# Mutating a nanobody against a DUF3253 domain-containing protein

The target is a DUF3253 domain-containing protein from Actinomycetota: MQPVDTALEVAILELLAGRARDASICPSEAARHVGGETWRALMEPARMAARRLVERGEVQITQAGRVVDPSRAKGPIRVRRSRR

The starting nanobody, numbered sequentially along its chain: EVQLQESGGGLVQAGGSLRLSCAASGRTFSINAMGWFRQAPGKEREFVAEITWTLGYTYYADSVKGRFTISRDNAKNTVYLQMNSLKPEDTAVYYCAALALGPPISRYWGQGTQVTVSS

Predicted complex (target, then binder):
């Protein structure tokens, strides 16, 4: 696992931890925290980091508030902590 | 602006255990994760384990899963690495690392502590 990939996963988890339990974030928020002005290059890595976290059971990817299959999602996504 | 101090390294026989500690000082409120990397002679520094600061999610390299456990004490700004079932392949200098999210990301490193596992 590359260091930037781990940093993006940490960013997603820490940003979510600073929000209300049912809140969501856009992957661009994690990309901006890790990459600053170079954040656009980190958008696809951030989306992939979110998918890895889904595989771990730590987060869910949503569209319009509904959990979706990450491999089939088209368009903007959001990331939230797994329910419970 | 974050200083890291490792302790707990040493010499141990294969199959044995060691517990590493790392205390952070300075601008510790900016830390978002802490963990451990290691570097054996002639090899690149490699990831070992990391724990996120707020909720304590843990990450492990495949080579240490099931044998090493990372934990933290946020009140003391300290992380621990419990290393069980040690193998000669675990011999390395172990570095504590702290991650502060950006932009841009910052990493802070300790000076390292030697772990030597004899067969």
């Amino acid at each position: 696992m590359q260091p930037v990939d781990t940093a993006l996963e940490v960013a997603i988890l820490e940003l979510l931890a600073g929000r209300a339990r049912d809140a969501s974030i856009c992957p661009s928020e994690a990309a901006r925290h890790v990459g600053g002005e170079t954040w656009r290059a980190l958008m696809e890595p951030a989306r992939m980091a979110a998918r890895r976290l889904v595989e771990r059971g730590e987060v869910q990817i949503t569209q319009a508030g509904r959990v979706v299959d990450p491999s089939r999602a088209k368009g903007p996504i959001r990331v939230r902590r797994s329910r419970r | 602006e974050v200083q890291l101090q490792e302790s707990g390294g040493g010499l141990v026989q294969a199959g044995g255990s060691l517990r590493l500690s790392c205390a952070a000082s300075g601008r510790t409120f900016s830390i978002n994760a802490m963990g451990w990397f290691r570097q054996a002679p002639g090899k690149e520094r490699e990831f070992v384990a990391e724990i996120t600061w707020t909720l304590g999610y843990t990450y492990y390299a495949d080579s240490v899963k099931g044998r090493f456990t990372i934990s933290r004490d946020n009140a003391k700004n300290t992380v621990y690495l419990q290393m069980n079932s040690l193998k000669p392949e675990d011999t390395a200098v172990y570095y504590c690392a702290a991650l502060a999210l950006g932009p841009p990301i910052s990493r802070y490193w300790g000076q390292g502590t030697q772990v030597t596992v004899s067969s």

All structures and binding outcomes here are predictions from modeled target–binder complexes, not measurements.

## Round 1: L99Q

With L99Q, the binder is predicted to end up binding far worse. L99, in CDR3, rests against the target's helical residues A7 and V10, and the variant cannot be placed reliably. A polar amide probably suits this greasy patch poorly.

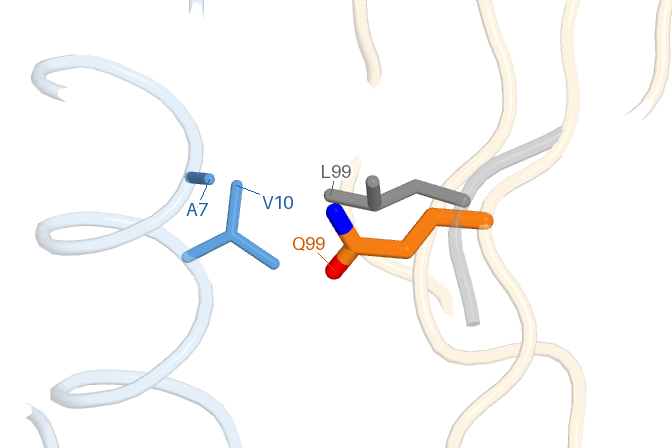
L99Q overlaid on the parent's pose near target A7 and V10, with the old side chain gray, the new one orange and target residues blue. Throughout, dashed lines are the polar contacts of just the one model drawn; the text follows the consensus of the predictions, so the two can differ.

## Round 2: L55A and Y57K

This variant's predicted engagement with the target fades sharply. In the parent sequence's CDR2, L55 meets target A17, while Y57 lies against target L13 and E58. The variant has no dependable pose. Lost hydrophobic surface may be responsible, but neither mutation can be singled out.

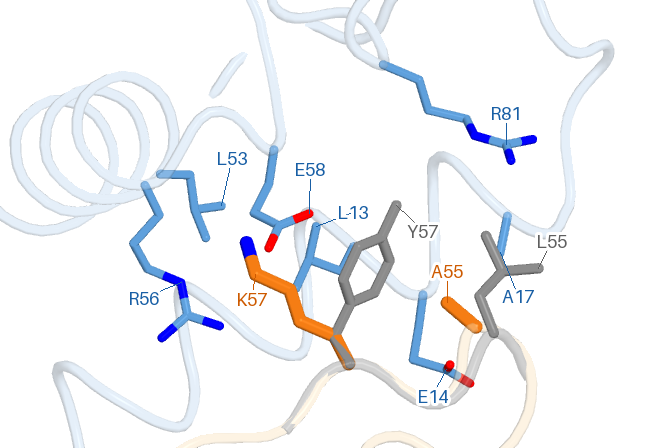
L55A and Y57K overlaid on the parent's pose, near target L13, A17 and E58.

## Round 3: E50Y and G102A

If the binder takes on E50Y and G102A, its engagement is expected to be greatly enhanced. In CDR2, E50 only grazes target T6 and V10, whereas Y50 settles against T6, E9 and V10 and hydrogen-bonds to E9. In CDR3, G102 brushes target H33, while A102 makes no lasting contact.

Elsewhere, binder F47 gains target M1 and T6, binder T52 shifts from target V10 to L13, and binder W53 and T58 lose backbone hydrogen bonds. Replacing an acid near target E9 with a hydrogen-bonding ring plausibly helps, though the mutations arrive together. Both enter the parent sequence.

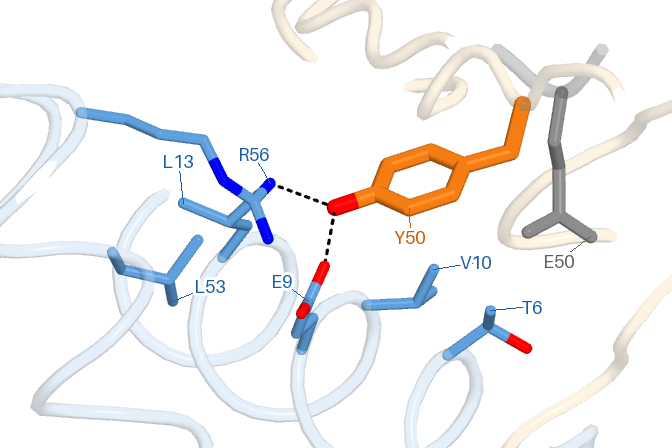
E50Y among target T6, E9, V10 and R56.

## Round 4: L99M

As for L99M, the binder ends up with better predicted binding. Methionine keeps leucine's contacts with target A7 and V10, while binder L101 loses a backbone hydrogen bond to target H33. The contacts don't explain the gain, but a flexible chain that stays nonpolar, unlike glutamine, may fit more comfortably. L99M is carried forward.

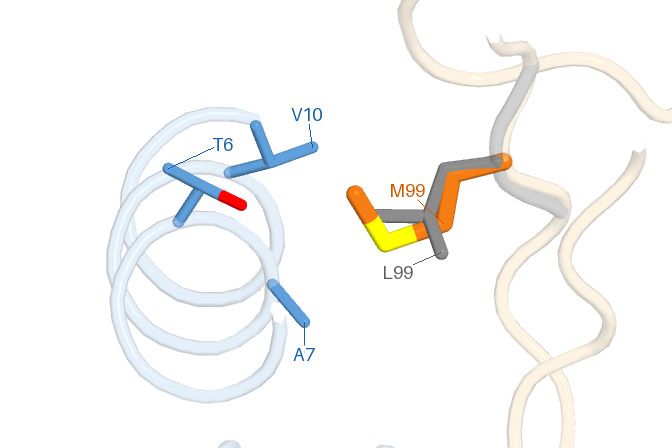
L99M beside target T6, A7 and V10.

## Round 5: Y50F

The Y50F variant's modeled engagement drops steeply. In the parent sequence, Y50 hydrogen-bonds to target E9 and R56. Phenylalanine still touches target T6 and V10 but loses both polar partners, and binder F47 leaves T6. Since only a hydroxyl is removed, that group appears central to tyrosine's value here.

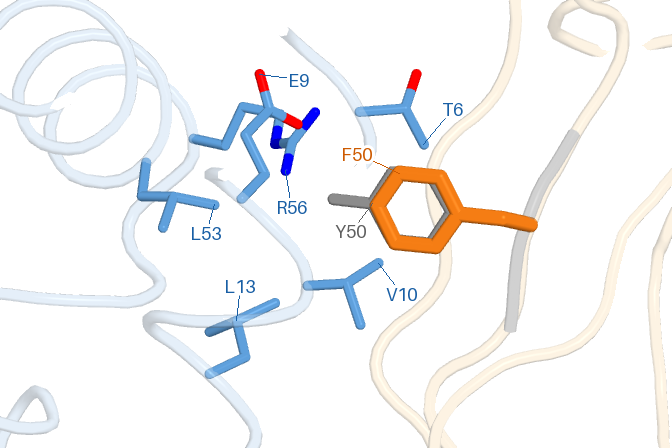
Y50F with target T6, E9, V10 and R56.

## Round 6: T52L

If the binder takes on T52L, its engagement is predicted to be badly impaired. T52, in CDR2, sits against target L13 and E14. Leucine adds target V10, and binder Y57 gains a hydrogen bond to target R56, but binder Y50 loses its packing against target E9. The larger side chain may crowd a snug site.

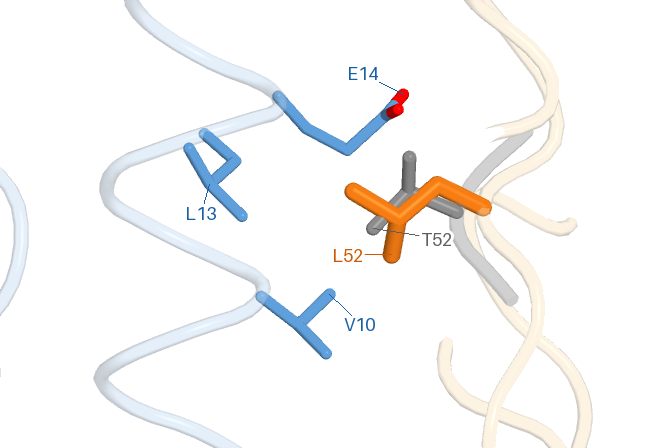
T52L against target V10, L13 and E14.

## Round 7: N32K

With N32K, the binder is expected to bind about as well as before. In CDR1, lysine stays against target E14 but loses asparagine's hydrogen bond to it, while binder R107 gains one to the backbone of target P3. Attraction between opposite charges may offset the loss. The parent sequence keeps N32.

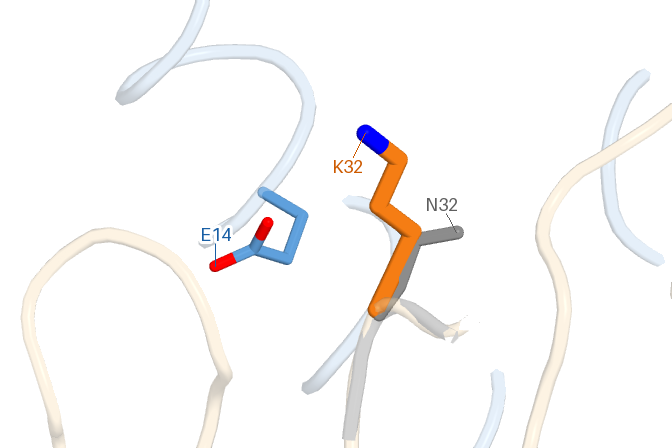
N32K next to target E14.

## Round 8: A33I and Y59Q

This variant's computed engagement falls a long way. A33, in CDR1, touches target V10, and Y59, in CDR2, lies against target M1 and R56. No trustworthy pose emerges after the change. Crowding at position 33 or losing the ring at 59 could each be the cause.

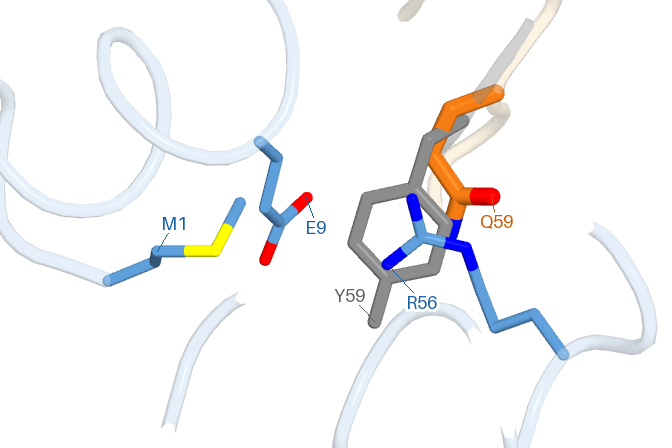
Y59Q near target M1, E9 and R56.

## Round 9: T58R and P103Y

If the binder adopts T58R and P103Y, its predicted engagement is preserved. Position 58, in CDR2, only skims target E58 either way. In CDR3, Y103 keeps proline's contact with target H33 and adds R32, and binder F37, L101 and I105 also gain contacts. More contact does not automatically make a better design, and neither mutation is kept.

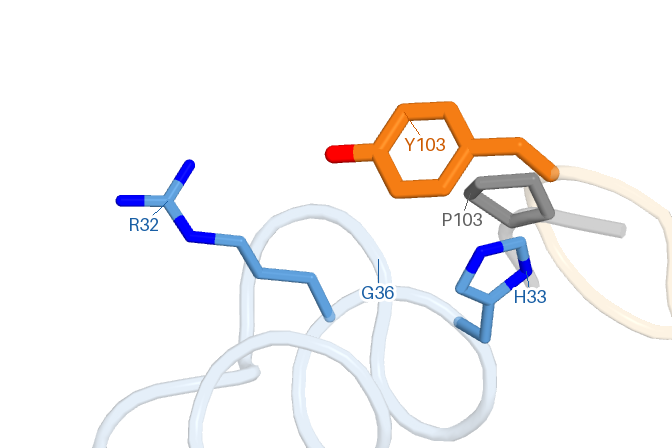
P103Y beside target R32, H33 and G36.

## Round 10: I105P

As for I105P, predicted binding ends up far worse. I105, in CDR3, leans on target V34, and proline touches both H33 and V34. Binder L101 gains a backbone hydrogen bond to target H33, while binder P103 loses contact with it. Proline restricts the backbone and lacks an amide hydrogen, which may distort this loop.

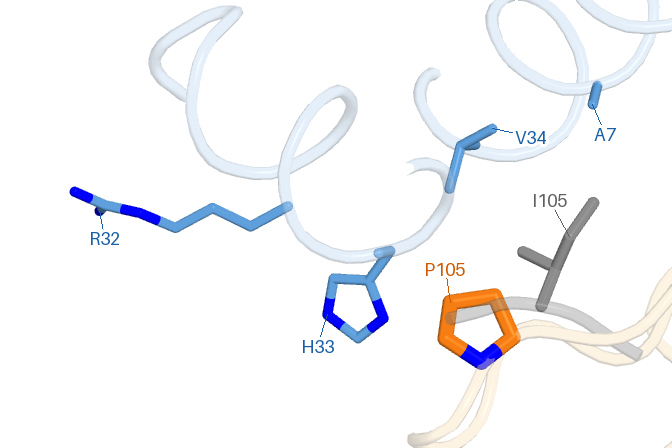
I105P with target A7, H33 and V34.

## Round 11: A102P

The A102P variant's engagement is expected to weaken greatly. Neither residue holds a stable contact with the target, and binder F37 and W109 actually gain target T6 and P3, respectively. The contacts offer no explanation, though a proline directly before binder P103 and P104 may stiffen CDR3 unfavorably.

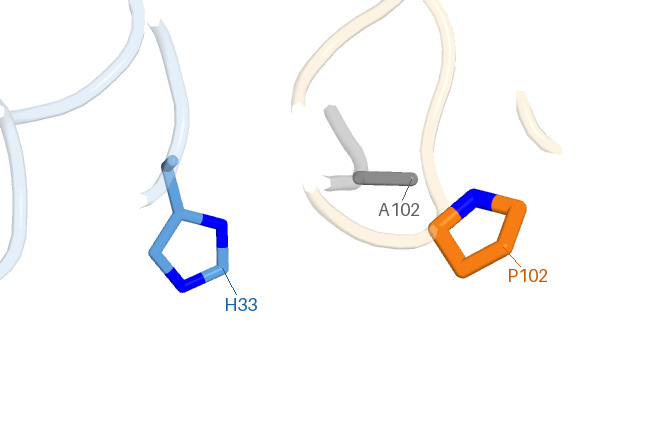
A102P near target H33.

## Round 12: T52S and Y57L

If the binder takes on T52S and Y57L, its modeled engagement is severely impaired. S52 loses target L13 and only grazes E14. L57 retains tyrosine's contacts with target L13 and E58, and binder L101 gains target V10. Both side chains shrink, so either could loosen the fit.

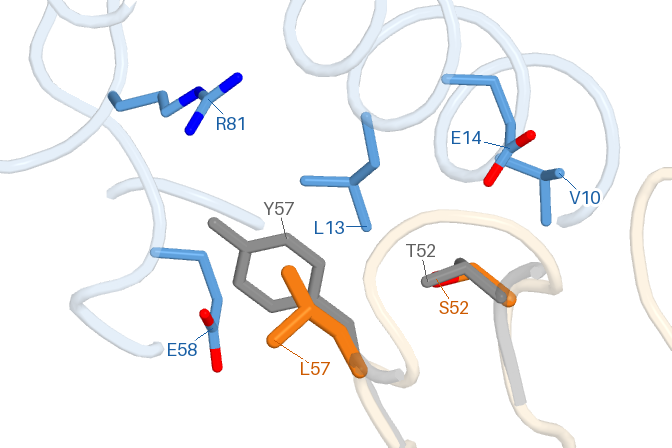
T52S and Y57L around target L13, E14 and E58.

## Round 13: Y57F

With Y57F, the binder is predicted to bind worse. Both rings lie against target L13 and E58, so the contacts leave the drop unexplained. Tyrosine's hydroxyl may better suit the polar surroundings of E58.

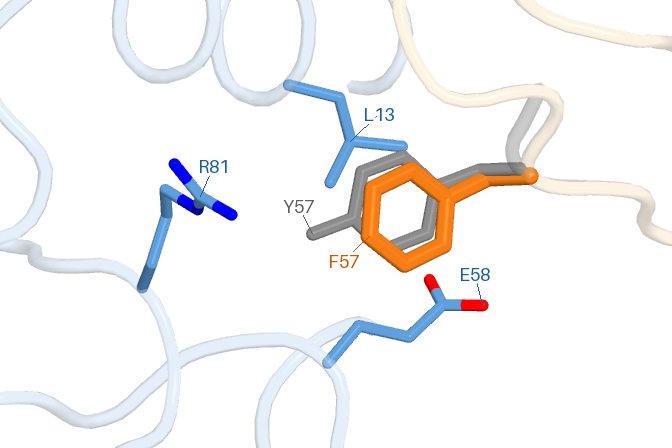
Y57F beside target L13, E58 and R81.

## Round 14: T52S

The T52S variant's predicted engagement fades dramatically. Threonine nestles against target L13 and E14, whereas the serine variant has no reliable placement. Losing a methyl group is enough, even without Y57L. Given leucine's result, this site seems to need a closely matched size and shape.

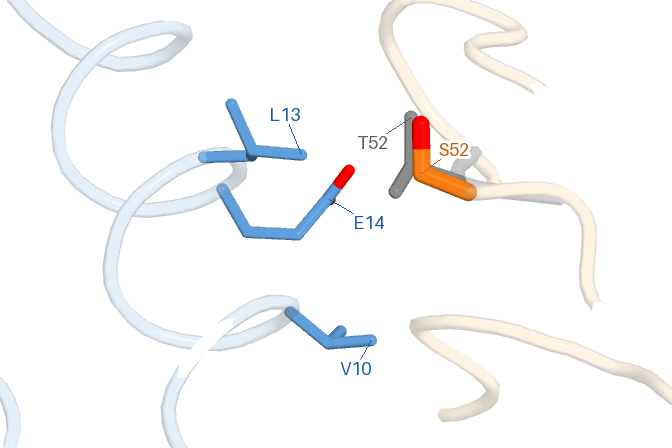
T52S with target V10, L13 and E14.

## Round 15: T52N and M99L

If the binder adopts T52N and M99L, its engagement is expected to suffer heavily. T52 normally meets target L13 and E14, and M99 meets target A7 and V10, but the variant's pose is uncertain. M99L undoes an earlier gain, and asparagine lacks threonine's methyl group, so both may contribute.

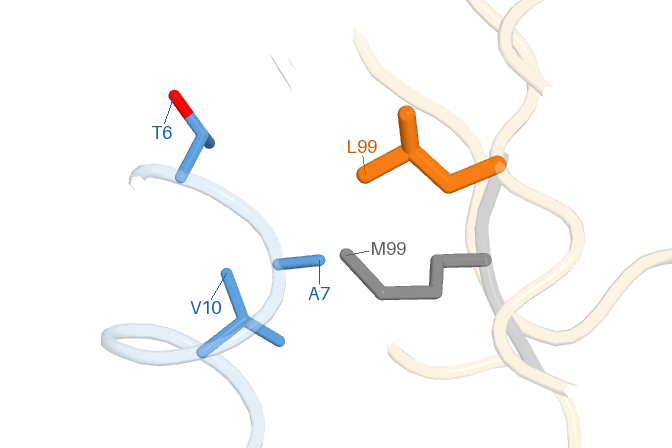
M99L near target T6, A7 and V10.

## Round 16: N32D

As for N32D, computed binding ends up worse. Aspartate remains against target E14 but replaces a hydrogen bond with a pairing of negative charges. Although binder L101 gains a backbone hydrogen bond to target H33, repulsion probably dominates, since lysine also loses the E14 bond and is tolerated.

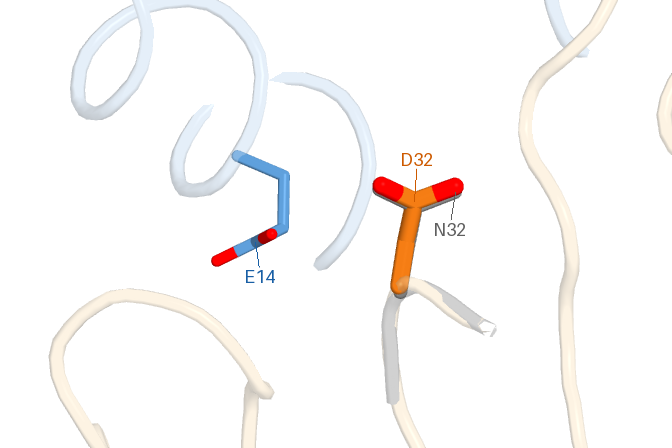
N32D next to target E14.

## Round 17: W53Y

The W53Y variant's predicted engagement remains steady. W53, in CDR2, hydrogen-bonds to target E14 through its backbone, while Y53 only brushes that residue. Neither this bond nor the larger ring seems essential. The parent sequence keeps W53.

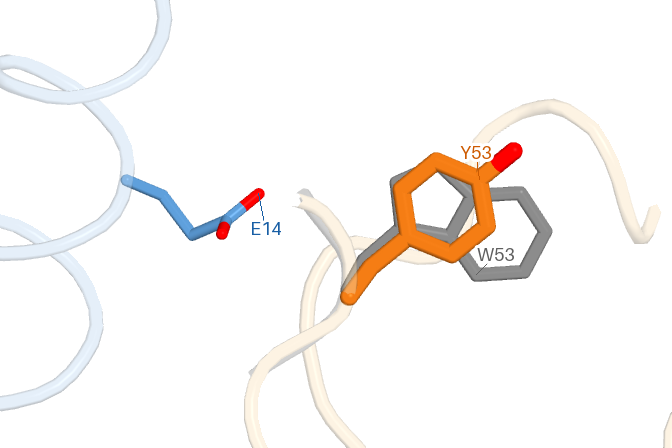
W53Y near target E14.

## Round 18: R107F

If the binder takes on R107F, its engagement is predicted to be enhanced. R107, in CDR3, hardly reaches target P3, V4 and A7, whereas phenylalanine rests against P3 and A7. Binder M99, P104 and I105 also gain target T6, G35 and A7, respectively. An aromatic ring probably suits this nonpolar patch better than a charge does. R107F joins the parent sequence.

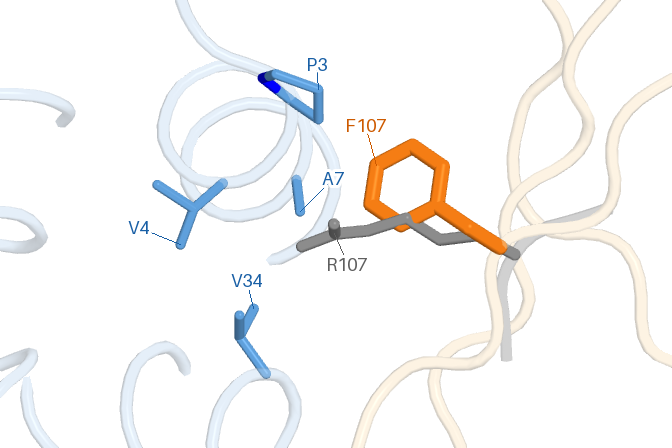
R107F among target P3, V4, A7 and V34.

## Round 19: T58W

With T58W, predicted binding ends up about the same. Tryptophan, like threonine and arginine, merely skims target E58, suggesting that this side chain lies largely outside the interface. The mutation is not kept.

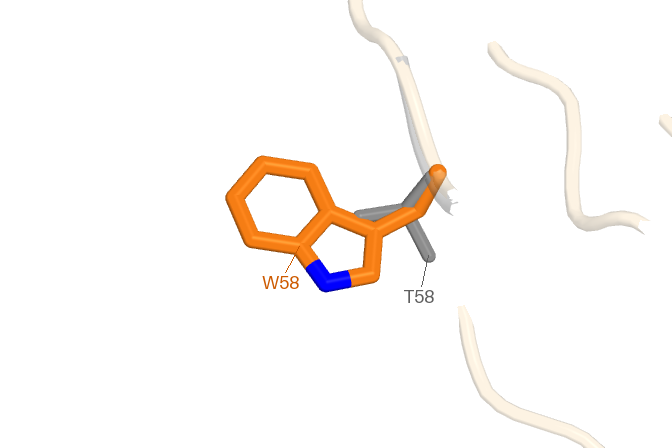
T58W, with no target residue close enough to draw.

## The resulting design

The best design carries E50Y, L99M, G102A and R107F. It has a confidently modeled interface and is predicted to bind far better than the start.

Its sequence: EVQLQESGGGLVQAGGSLRLSCAASGRTFSINAMGWFRQAPGKEREFVAYITWTLGYTYYADSVKGRFTISRDNAKNTVYLQMNSLKPEDTAVYYCAAMALAPPISFYWGQGTQVTVSS

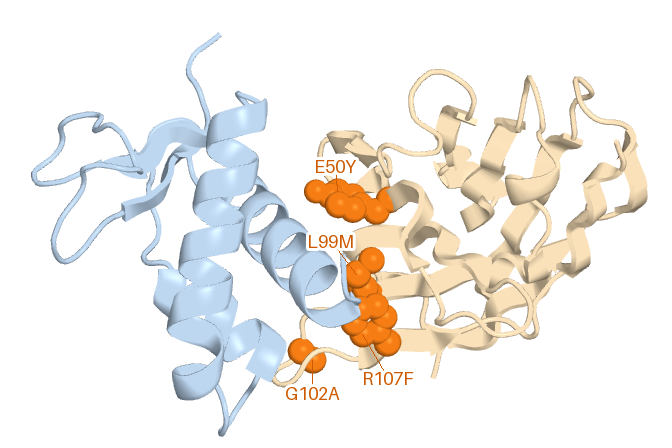
The whole final complex, with the target pale blue, the binder pale orange and side chains that differ from the start as orange spheres.

## What this target wants from a binder

The predictions favor nonpolar side chains over the target's helical face at P3, T6, A7 and V10, especially methionine at binder position 99 and phenylalanine at 107. Beside that face, they favor tyrosine at 50, whose ring covers target T6 and V10 while its hydroxyl reaches E9 and R56.

Farther along, they prefer threonine at binder position 52, against target L13 and E14, and tyrosine at 57, against target L13 and E58. Binder N32 and T54 hydrogen-bond to target E14, while I105 pairs its backbone with target H33 and V34. Binder positions 53, 58 and 103 appear more forgiving.

The changes to avoid are glutamine at 99, a negative charge at 32, a larger or smaller residue at 52, removal of the hydroxyl at 50 or 57, and proline at 102 or 105.